The target is a YCII-related domain-containing protein.

Target sequence: MKYLVLIFGDTDTTWTGSGEDVATIRALTELKHELAASGELVSSEGLDFPSAGKVVQIRDGVRVVTDGPFGEAKEQIAGFFMIDTSDERAQEIAGQVSAVVGDRVELRETLLSAP

Starting minibinder sequence: SNKKKEKELEPILEDARRGFIRLLSELNGPPISFKEFMEFAEGLATGNKEILSKFSPELIEILKKAIEKDKGLKALYEFAKENPEVVREVAKSQ

The predicted pose of the binder on its target:
């Protein structure tokens, strides 16, 4: 089954490239390579900061673009892993991600997977 | 004058951090911090052999290629060529 491992970050946090920030990215990159080697990785992406996002809507037939993030949430998606594996294994992988990033991980099975 | 240049550097650093994140996803071996990258960029821009000696020859080539390929990293390097003291001072707070 395919699962999405969602990683959340604080909306207002500034990434500075500190040693801790760098260590987190490196640990996630190592996990990405391990999952690719095991054949469990479908895809993985790290996203730009929420302030660089765009909210896109159609109003009266016209595209309207405003700065992100959408809504007023205090946490925003910072990245994800998409994995194809068993339910128990998906929970193990989500635990490995949580150990690296803290308790800001959500595991969610996909229901619609095309195109 | 340096305070004016520090303000000019702020948007350059924002884009350079994006480029640095992209570099980290491809870098093997021991990690470096963004502060260390800024020090490298200044050292490369000024030909400072003391700074450059802190980096392995293999790492130097990786970082030079990253600067050539990433516009955010390149912009920081070009700024460091003209304003090395500003980059050095700002790097202390990174």
């Amino acid at each position: 089954m395919k699962y999405l491992v969602l990683i959340f970050g604080d909306t207002d946090t500034t990434w500075t490239g500190s040693g801790e920030d760098v260590a987190t990215i490196r640990a996630l990159t190592e996990l990405k390579h391990e999952l690719a080697a095991s054949g469990e990785l479908v895809s993985s992406e790290g996203l730009d900061f929420p302030s660089a996002g765009k909210v896109v809507q159609i109003r009266d037939g016209v595209r309207v673009v405003t700065d992100g993030p959408f809504g007023e949430a205090k946490e925003q998606i910072a990245g994800f892993f998409m994995i194809d594996t068993s339910d128990e294994r998906a929970q193990e992988i989500a635990g490995q991600v949580s150990a690296v990033v803290g308790d800001r991980v959500e595991l969610r099975e996909t229901l619609l997977s095309a195109p | 004058s340096n305070k004016k240049k520090e303000k000019e550097l702020e948007p350059i650093l924002e884009d350079a951090r994006r480029g640095f994140i992209r570099l980290l996803s491809e870098l093997n071996g021991p990690p470096i911090s963004f502060k260390e990258f800024m020090e490298f960029a200044e050292g490369l821009a000024t030909g400072n052999k003391e700074i450059l000696s802190k980096f392995s020859p293999e790492l130097i080539e990786i970082l030079k290629k990253a600067i050539e390929k990433d516009k955010g990293l390149k912009a920081l390097y070009e700024f460091a060529k003209e304003n090395p003291e500003v980059v050095r001072e700002v790097a202390k707070s990174q």

All structures and outcomes described here were predicted by computation, and none was measured in an experiment.

The first candidate carried the binder mutation S33Q and scored far above the starting design in the prediction. Ser33, in a binder loop, had only grazed the target's Gly17 and Val22, whereas the longer glutamine lay against Ser18 and Gly19. Elsewhere, binder Arg18 and Ile21 gained contact with target Phe49, and binder Pro31 drew back from target Val22 and Arg26. A polar side chain may have suited the small residues and accessible backbone here, although the wider adjustment could also have contributed. This candidate became the parent.

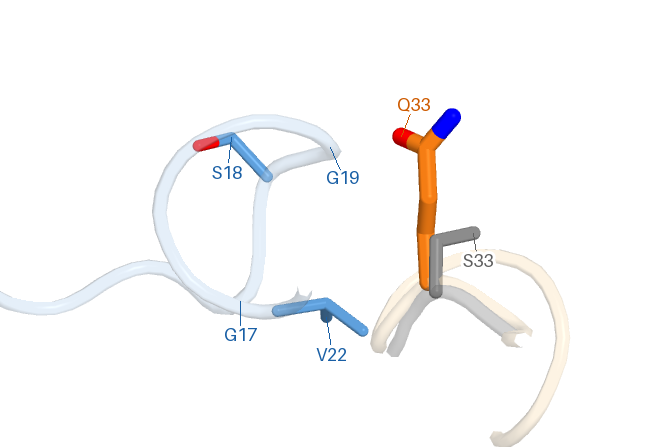
S33Q beside target Gly17, Ser18, Gly19 and Val22, with the old side chain gray, the new one orange and the target residues blue. Only one of the repeated predictions is pictured each time, with dashes for its possible hydrogen bonds; a bond that most other predictions lack is treated as absent in the text.

R18N, in the binder's first helix, was computed to be strongly unfavorable. Arg18 had rested against target Asp48 and Phe49 and formed a salt bridge with the aspartate. The asparagine variant could not be placed reliably on the target, so its contacts were unknown. A short, neutral amide probably could not stand in for a long, positive side chain facing a carboxylate.

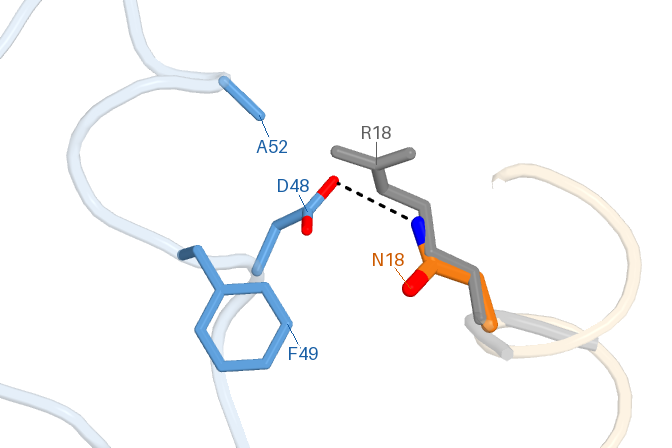
R18N with target Asp48, Phe49 and Ala52.

With F20Y, the binder came out far behind the parent in the prediction. Phe20, also in the first helix, had packed against target Trp15 and Val22, and the mutant gave no trustworthy arrangement of the complex. Tyrosine differs only by a hydroxyl, which may have been too polar or too bulky for this hydrophobic contact.

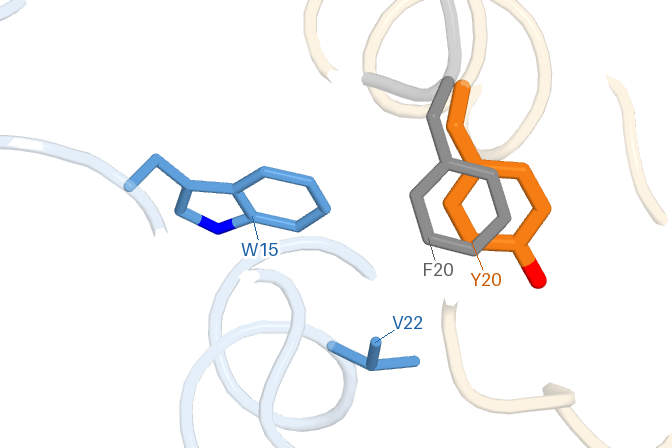
F20Y with target Trp15 and Val22.

R17Y was predicted to be very harmful. One helical turn from Phe20, binder Arg17 had lain along Trp15 and Thr16 of a target loop. The position of the mutant on the target was uncertain, but a rigid ring might have fitted poorly where a flexible chain had been accommodated.

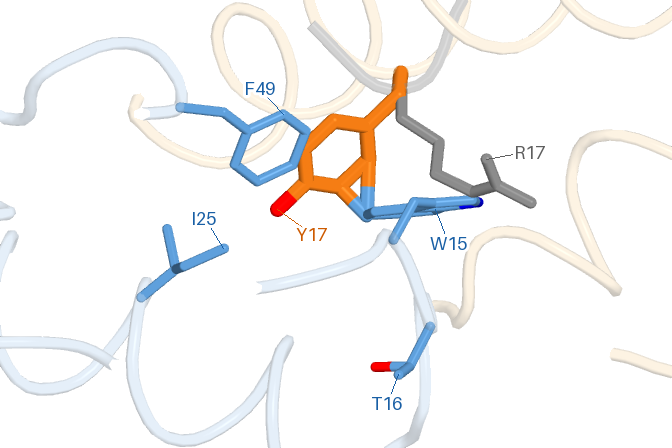
R17Y with target Trp15, Thr16, Ile25 and Phe49.

The R18V candidate scored far below the parent. In place of the arginine's salt bridge to target Asp48 and its contact with Phe49, the prediction offered no dependable binding mode. Polar asparagine and nonpolar valine had fared alike, suggesting that this position depended on arginine's charge, its reach or both.

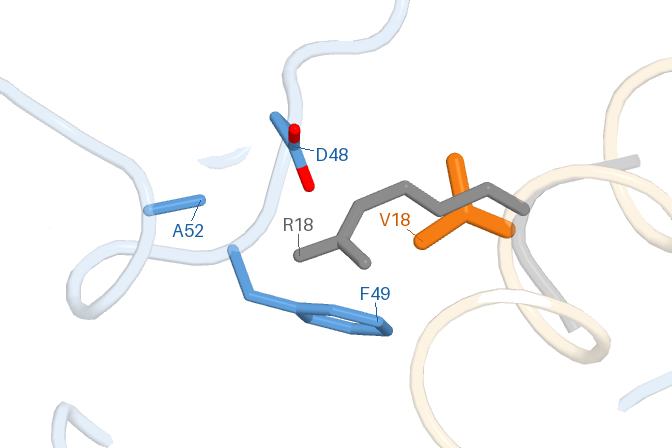
R18V with target Asp48, Phe49 and Ala52.

P31N, in the loop after the binder's first helix, was computed to be favorable. Like the proline, Asn31 only brushed target Val22 and Arg26. The new contacts appeared at binder Leu24, which packed against target Arg26 and gained backbone hydrogen bonds to Arg26 and Thr29. Proline restricts the backbone, and replacing it with a small polar residue may have let the loop and the helix end settle against the target. The new parent carried P31N and S33Q.

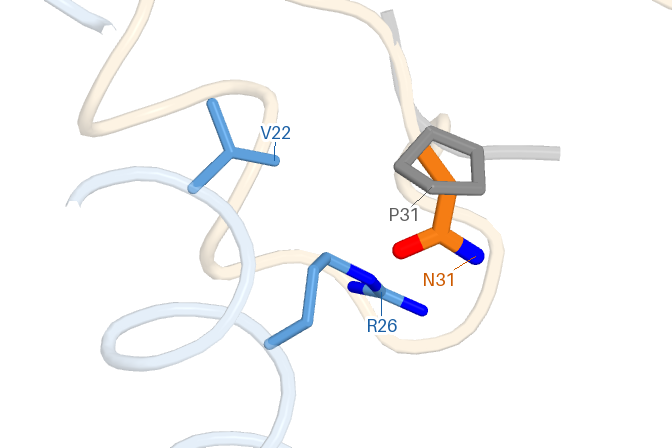
P31N with target Val22 and Arg26.

In the same loop, G29N came out far behind in the prediction. Asn29 kept the glycine's backbone hydrogen bond to target Arg26 and added another hydrogen bond and packing, while binder Pro30 and Asn31 also engaged that arginine. However, binder Leu24 and Glu26 lost their backbone hydrogen bonds to it, and Leu24 no longer packed against it. Glycine may have allowed a loop shape that held the arginine better than the added contacts did.

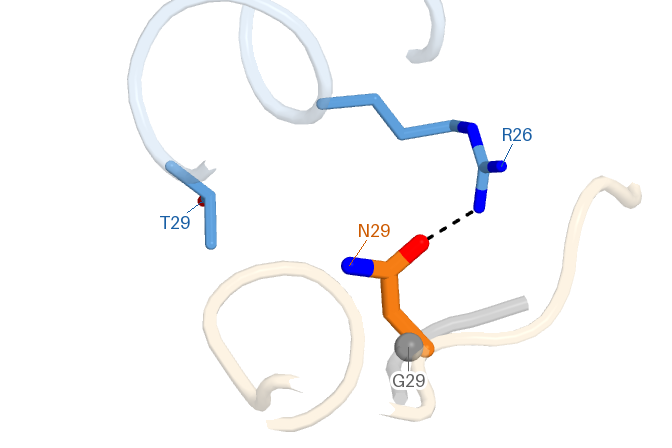
G29N with target Arg26 and Thr29.

Q33T was predicted to be helpful. Binder Gln33 had packed against target Ser18 and Gly19, whereas threonine made only glancing contact with those residues, Gly17 and Val22. The contacts did not explain the gain, although a compact, polar, beta-branched side chain might have steadied the loop. Thr33 was carried forward with Asn31 in the new parent.

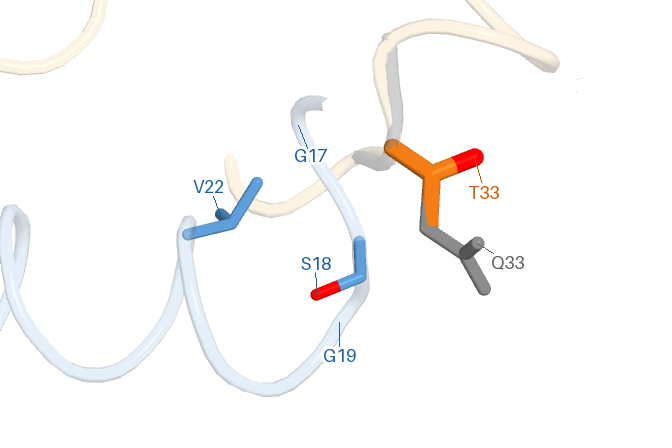
Q33T with target Gly17, Ser18, Gly19 and Val22.

A91Y was predicted to be harmless, scoring about level with the parent. Neither alanine nor tyrosine made a lasting target contact from this site in the binder's sixth helix, which probably explained the indifference. The mutation was not kept.

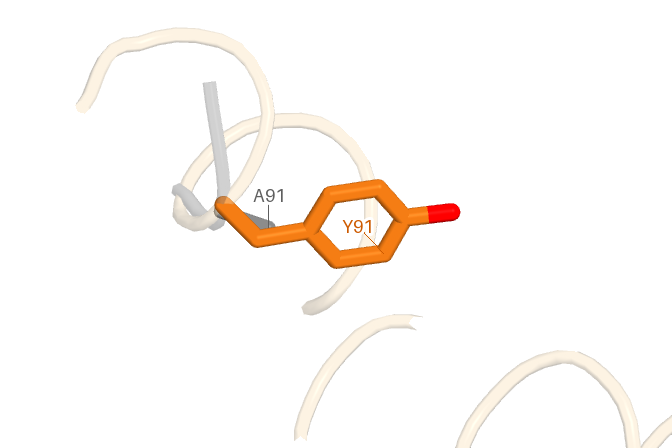
A91Y, with no target residue near enough to be drawn.

With T33L, the candidate scored far below the parent. Leucine skimmed the same target residues as threonine, but contacts shifted elsewhere. Binder Asn31 gained packing against target Val22 and a hydrogen bond to Arg26, while binder Ile21 lost target Ile25 and Phe49, and binder Leu24 lost its backbone hydrogen bond to target Arg26. Serine, glutamine and threonine are all polar, so a hydrophobic residue here may have repositioned the loop at the expense of the first helix.

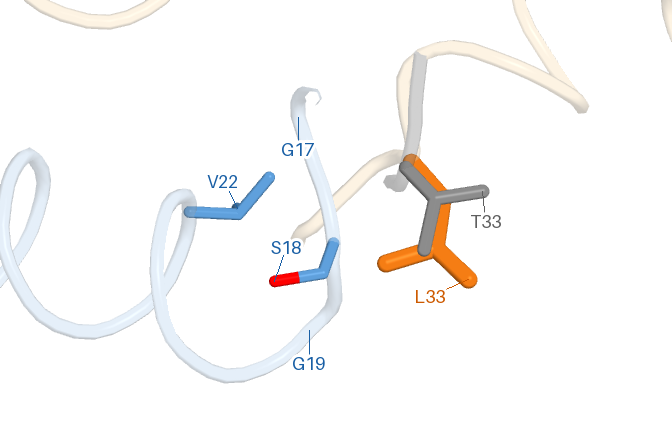
T33L with target Gly17, Ser18, Gly19 and Val22.

L24Y was computed to be highly unfavorable. Near the end of the binder's first helix, Leu24 had touched target Trp15, Val22, Ile25 and Arg26, with backbone hydrogen bonds to Arg26 and Thr29. Tyrosine lost Trp15 and both bonds. Binder Glu26 also lost its backbone bond to target Arg26, although binder Asn31 gained a hydrogen bond there. The ring was probably too large to let the helix sit as it had.

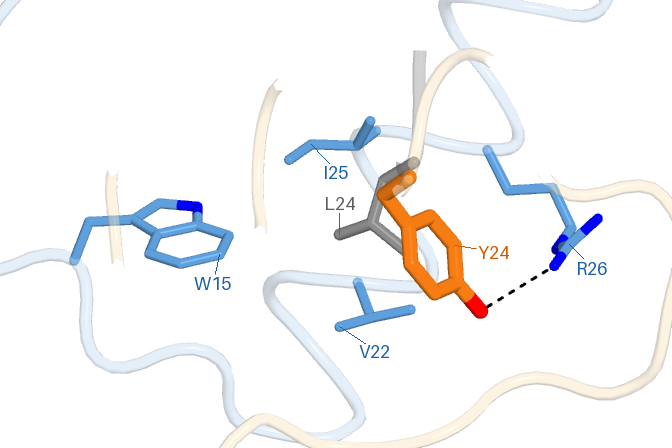
L24Y with target Trp15, Val22, Ile25 and Arg26.

The N31Y candidate came out far behind the parent in the prediction. Tyrosine packed against target Val22 and Arg26, which asparagine had hardly reached, and binder Arg17 picked up target Thr16. Yet binder Leu24 lost the very contacts with target Arg26 and Thr29 that had accompanied P31N. Direct packing from position 31 seemed to be worth less than leaving room for the helix end.

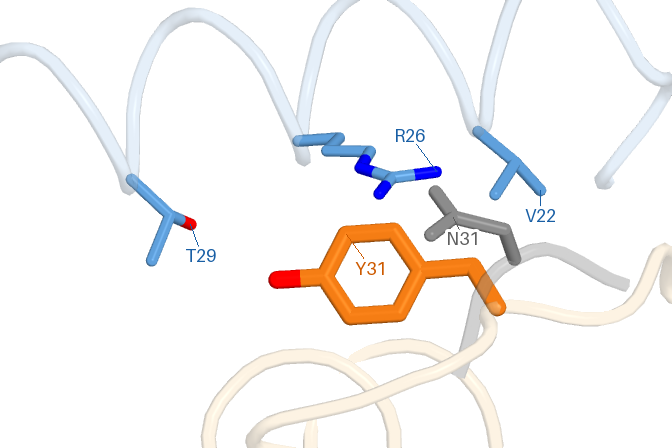
N31Y with target Val22, Arg26 and Thr29.

R17F was predicted to be strongly harmful. In this parent, binder Arg17 packed only against target Trp15, whereas phenylalanine spread across Trp15, Thr16, Gly17 and Phe49. Meanwhile, binder Phe20 and Ile21 both lost Trp15, and Ile21 also lost Phe49. The new ring appeared to compete with its own neighbors for the same target surface.

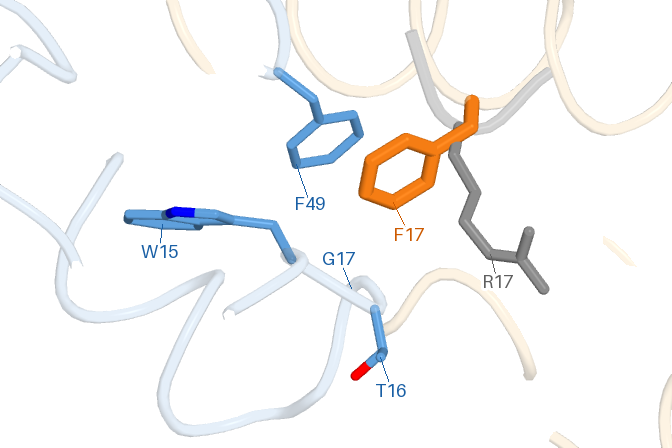
R17F with target Trp15, Thr16, Gly17 and Phe49.

I21W, in the first helix, scored far below the parent. Tryptophan retained the isoleucine's contacts with target Trp15 and Ile25 but exchanged Phe49 for Gly46, and binder Arg17 gained target Thr16. The broad indole may have been a poor match for a space that a compact, branched side chain had filled.

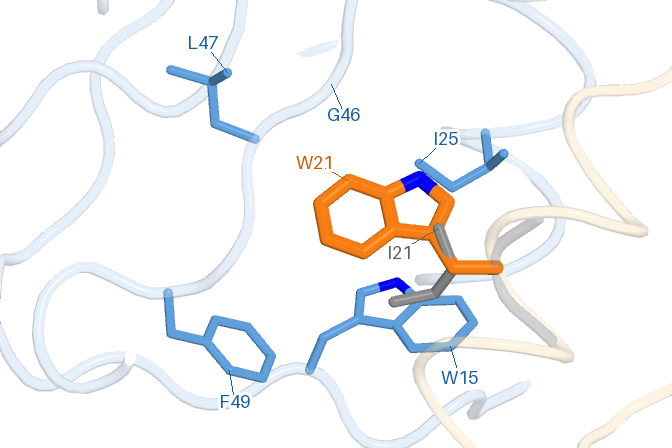
I21W with target Trp15, Ile25, Gly46, Leu47 and Phe49.

R17I came out about even with the parent in the prediction. Isoleucine preserved the contact with target Trp15 and reached Phe49, which binder Ile21 gave up. The positive charge at position 17 therefore seemed dispensable, with an aliphatic surface perhaps being enough. The parent kept Arg17.

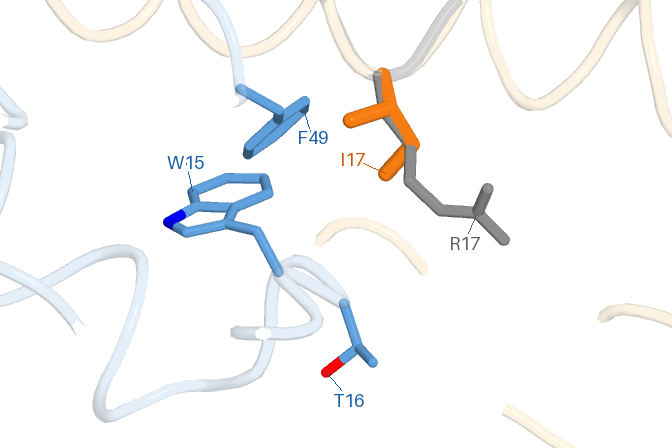
R17I with target Trp15, Thr16 and Phe49.

R17Y, now made in the parent carrying Asn31 and Thr33, was again computed to be very unfavorable. Arginine had rested on target Trp15, and the tyrosine variant could not be positioned with confidence. Taken with phenylalanine and isoleucine, this pointed to aromatic bulk as the likely difficulty at this site.

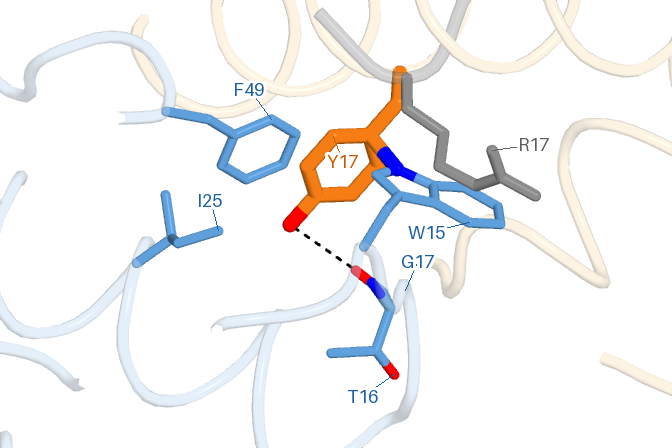
R17Y with target Trp15, Thr16, Gly17, Ile25 and Phe49.

The L24M candidate scored far below the parent. Methionine still touched target Val22 and Ile25 and kept the backbone hydrogen bond to Arg26, but it no longer packed against Trp15 or Arg26. The backbone bond to target Thr29 passed to binder Ser25. Hydrophobicity alone was apparently insufficient without leucine's branched shape.

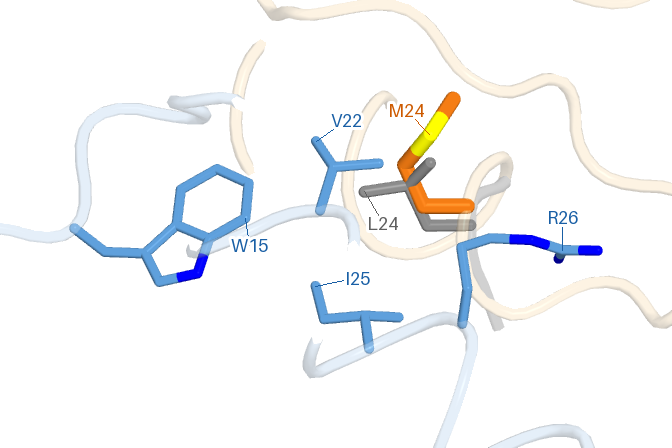
L24M with target Trp15, Val22, Ile25 and Arg26.

L24F was predicted to be harmful, though less so than tyrosine or methionine. Phenylalanine kept the packing against target Val22, Ile25 and Arg26 and the backbone bond to Thr29, but lost Trp15. Binder residues 24, 26 and 27 all lost backbone bonds to target Arg26, while binder Leu27 gained contact with target Glu30. Every replacement of Leu24 had given up Trp15, suggesting that leucine best spanned the gap between that residue and the target helix.

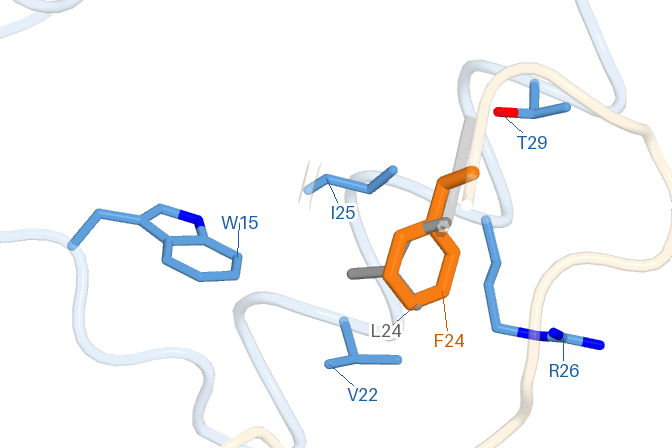
L24F with target Trp15, Val22, Ile25, Arg26 and Thr29.

The best design overall was the parent produced by Q33T. It differed from the start by P31N and S33T, came out far ahead of it in the prediction, and had a confidently modelled interface.

Final sequence: SNKKKEKELEPILEDARRGFIRLLSELNGPNITFKEFMEFAEGLATGNKEILSKFSPELIEILKKAIEKDKGLKALYEFAKENPEVVREVAKSQ

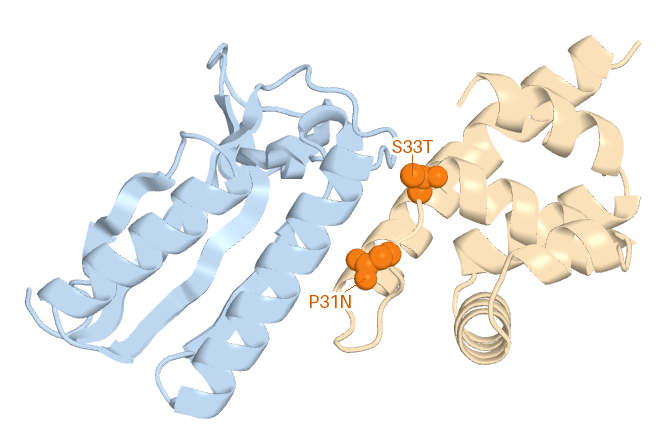
The final complex, with the target pale blue, the binder pale orange and the side chains that differ from the start, Asn31 and Thr33, as orange spheres.

Against this target, the predictions favored a binder helix with closely fitted hydrophobic side chains: Phe20 against target Trp15 and Val22, Ile21 against Trp15, Ile25 and Phe49, and Leu24 against Trp15, Val22, Ile25 and Arg26. Beside them, they favored a long, positive residue at binder position 18 to pair with target Asp48, and accepted either arginine or isoleucine at position 17.

Backbone hydrogen bonds carried much of the remaining modelled interface, linking binder Leu24, Glu26, Leu27 and Gly29 to target Arg26, binder Leu24 and Ser25 to target Thr29 and Lys32 respectively, and binder Phe34 to target Gly17. In the binder loop, the predictions favored glycine at 29 and small polar residues at 31 and 33. They disfavored aromatic rings at 17, 21, 24 and 31, a hydroxyl on Phe20, short neutral residues at 18, methionine at 24 and leucine at 33. Extra contacts at a mutated site brought no predicted benefit when they came with losses at Ile21 or Leu24.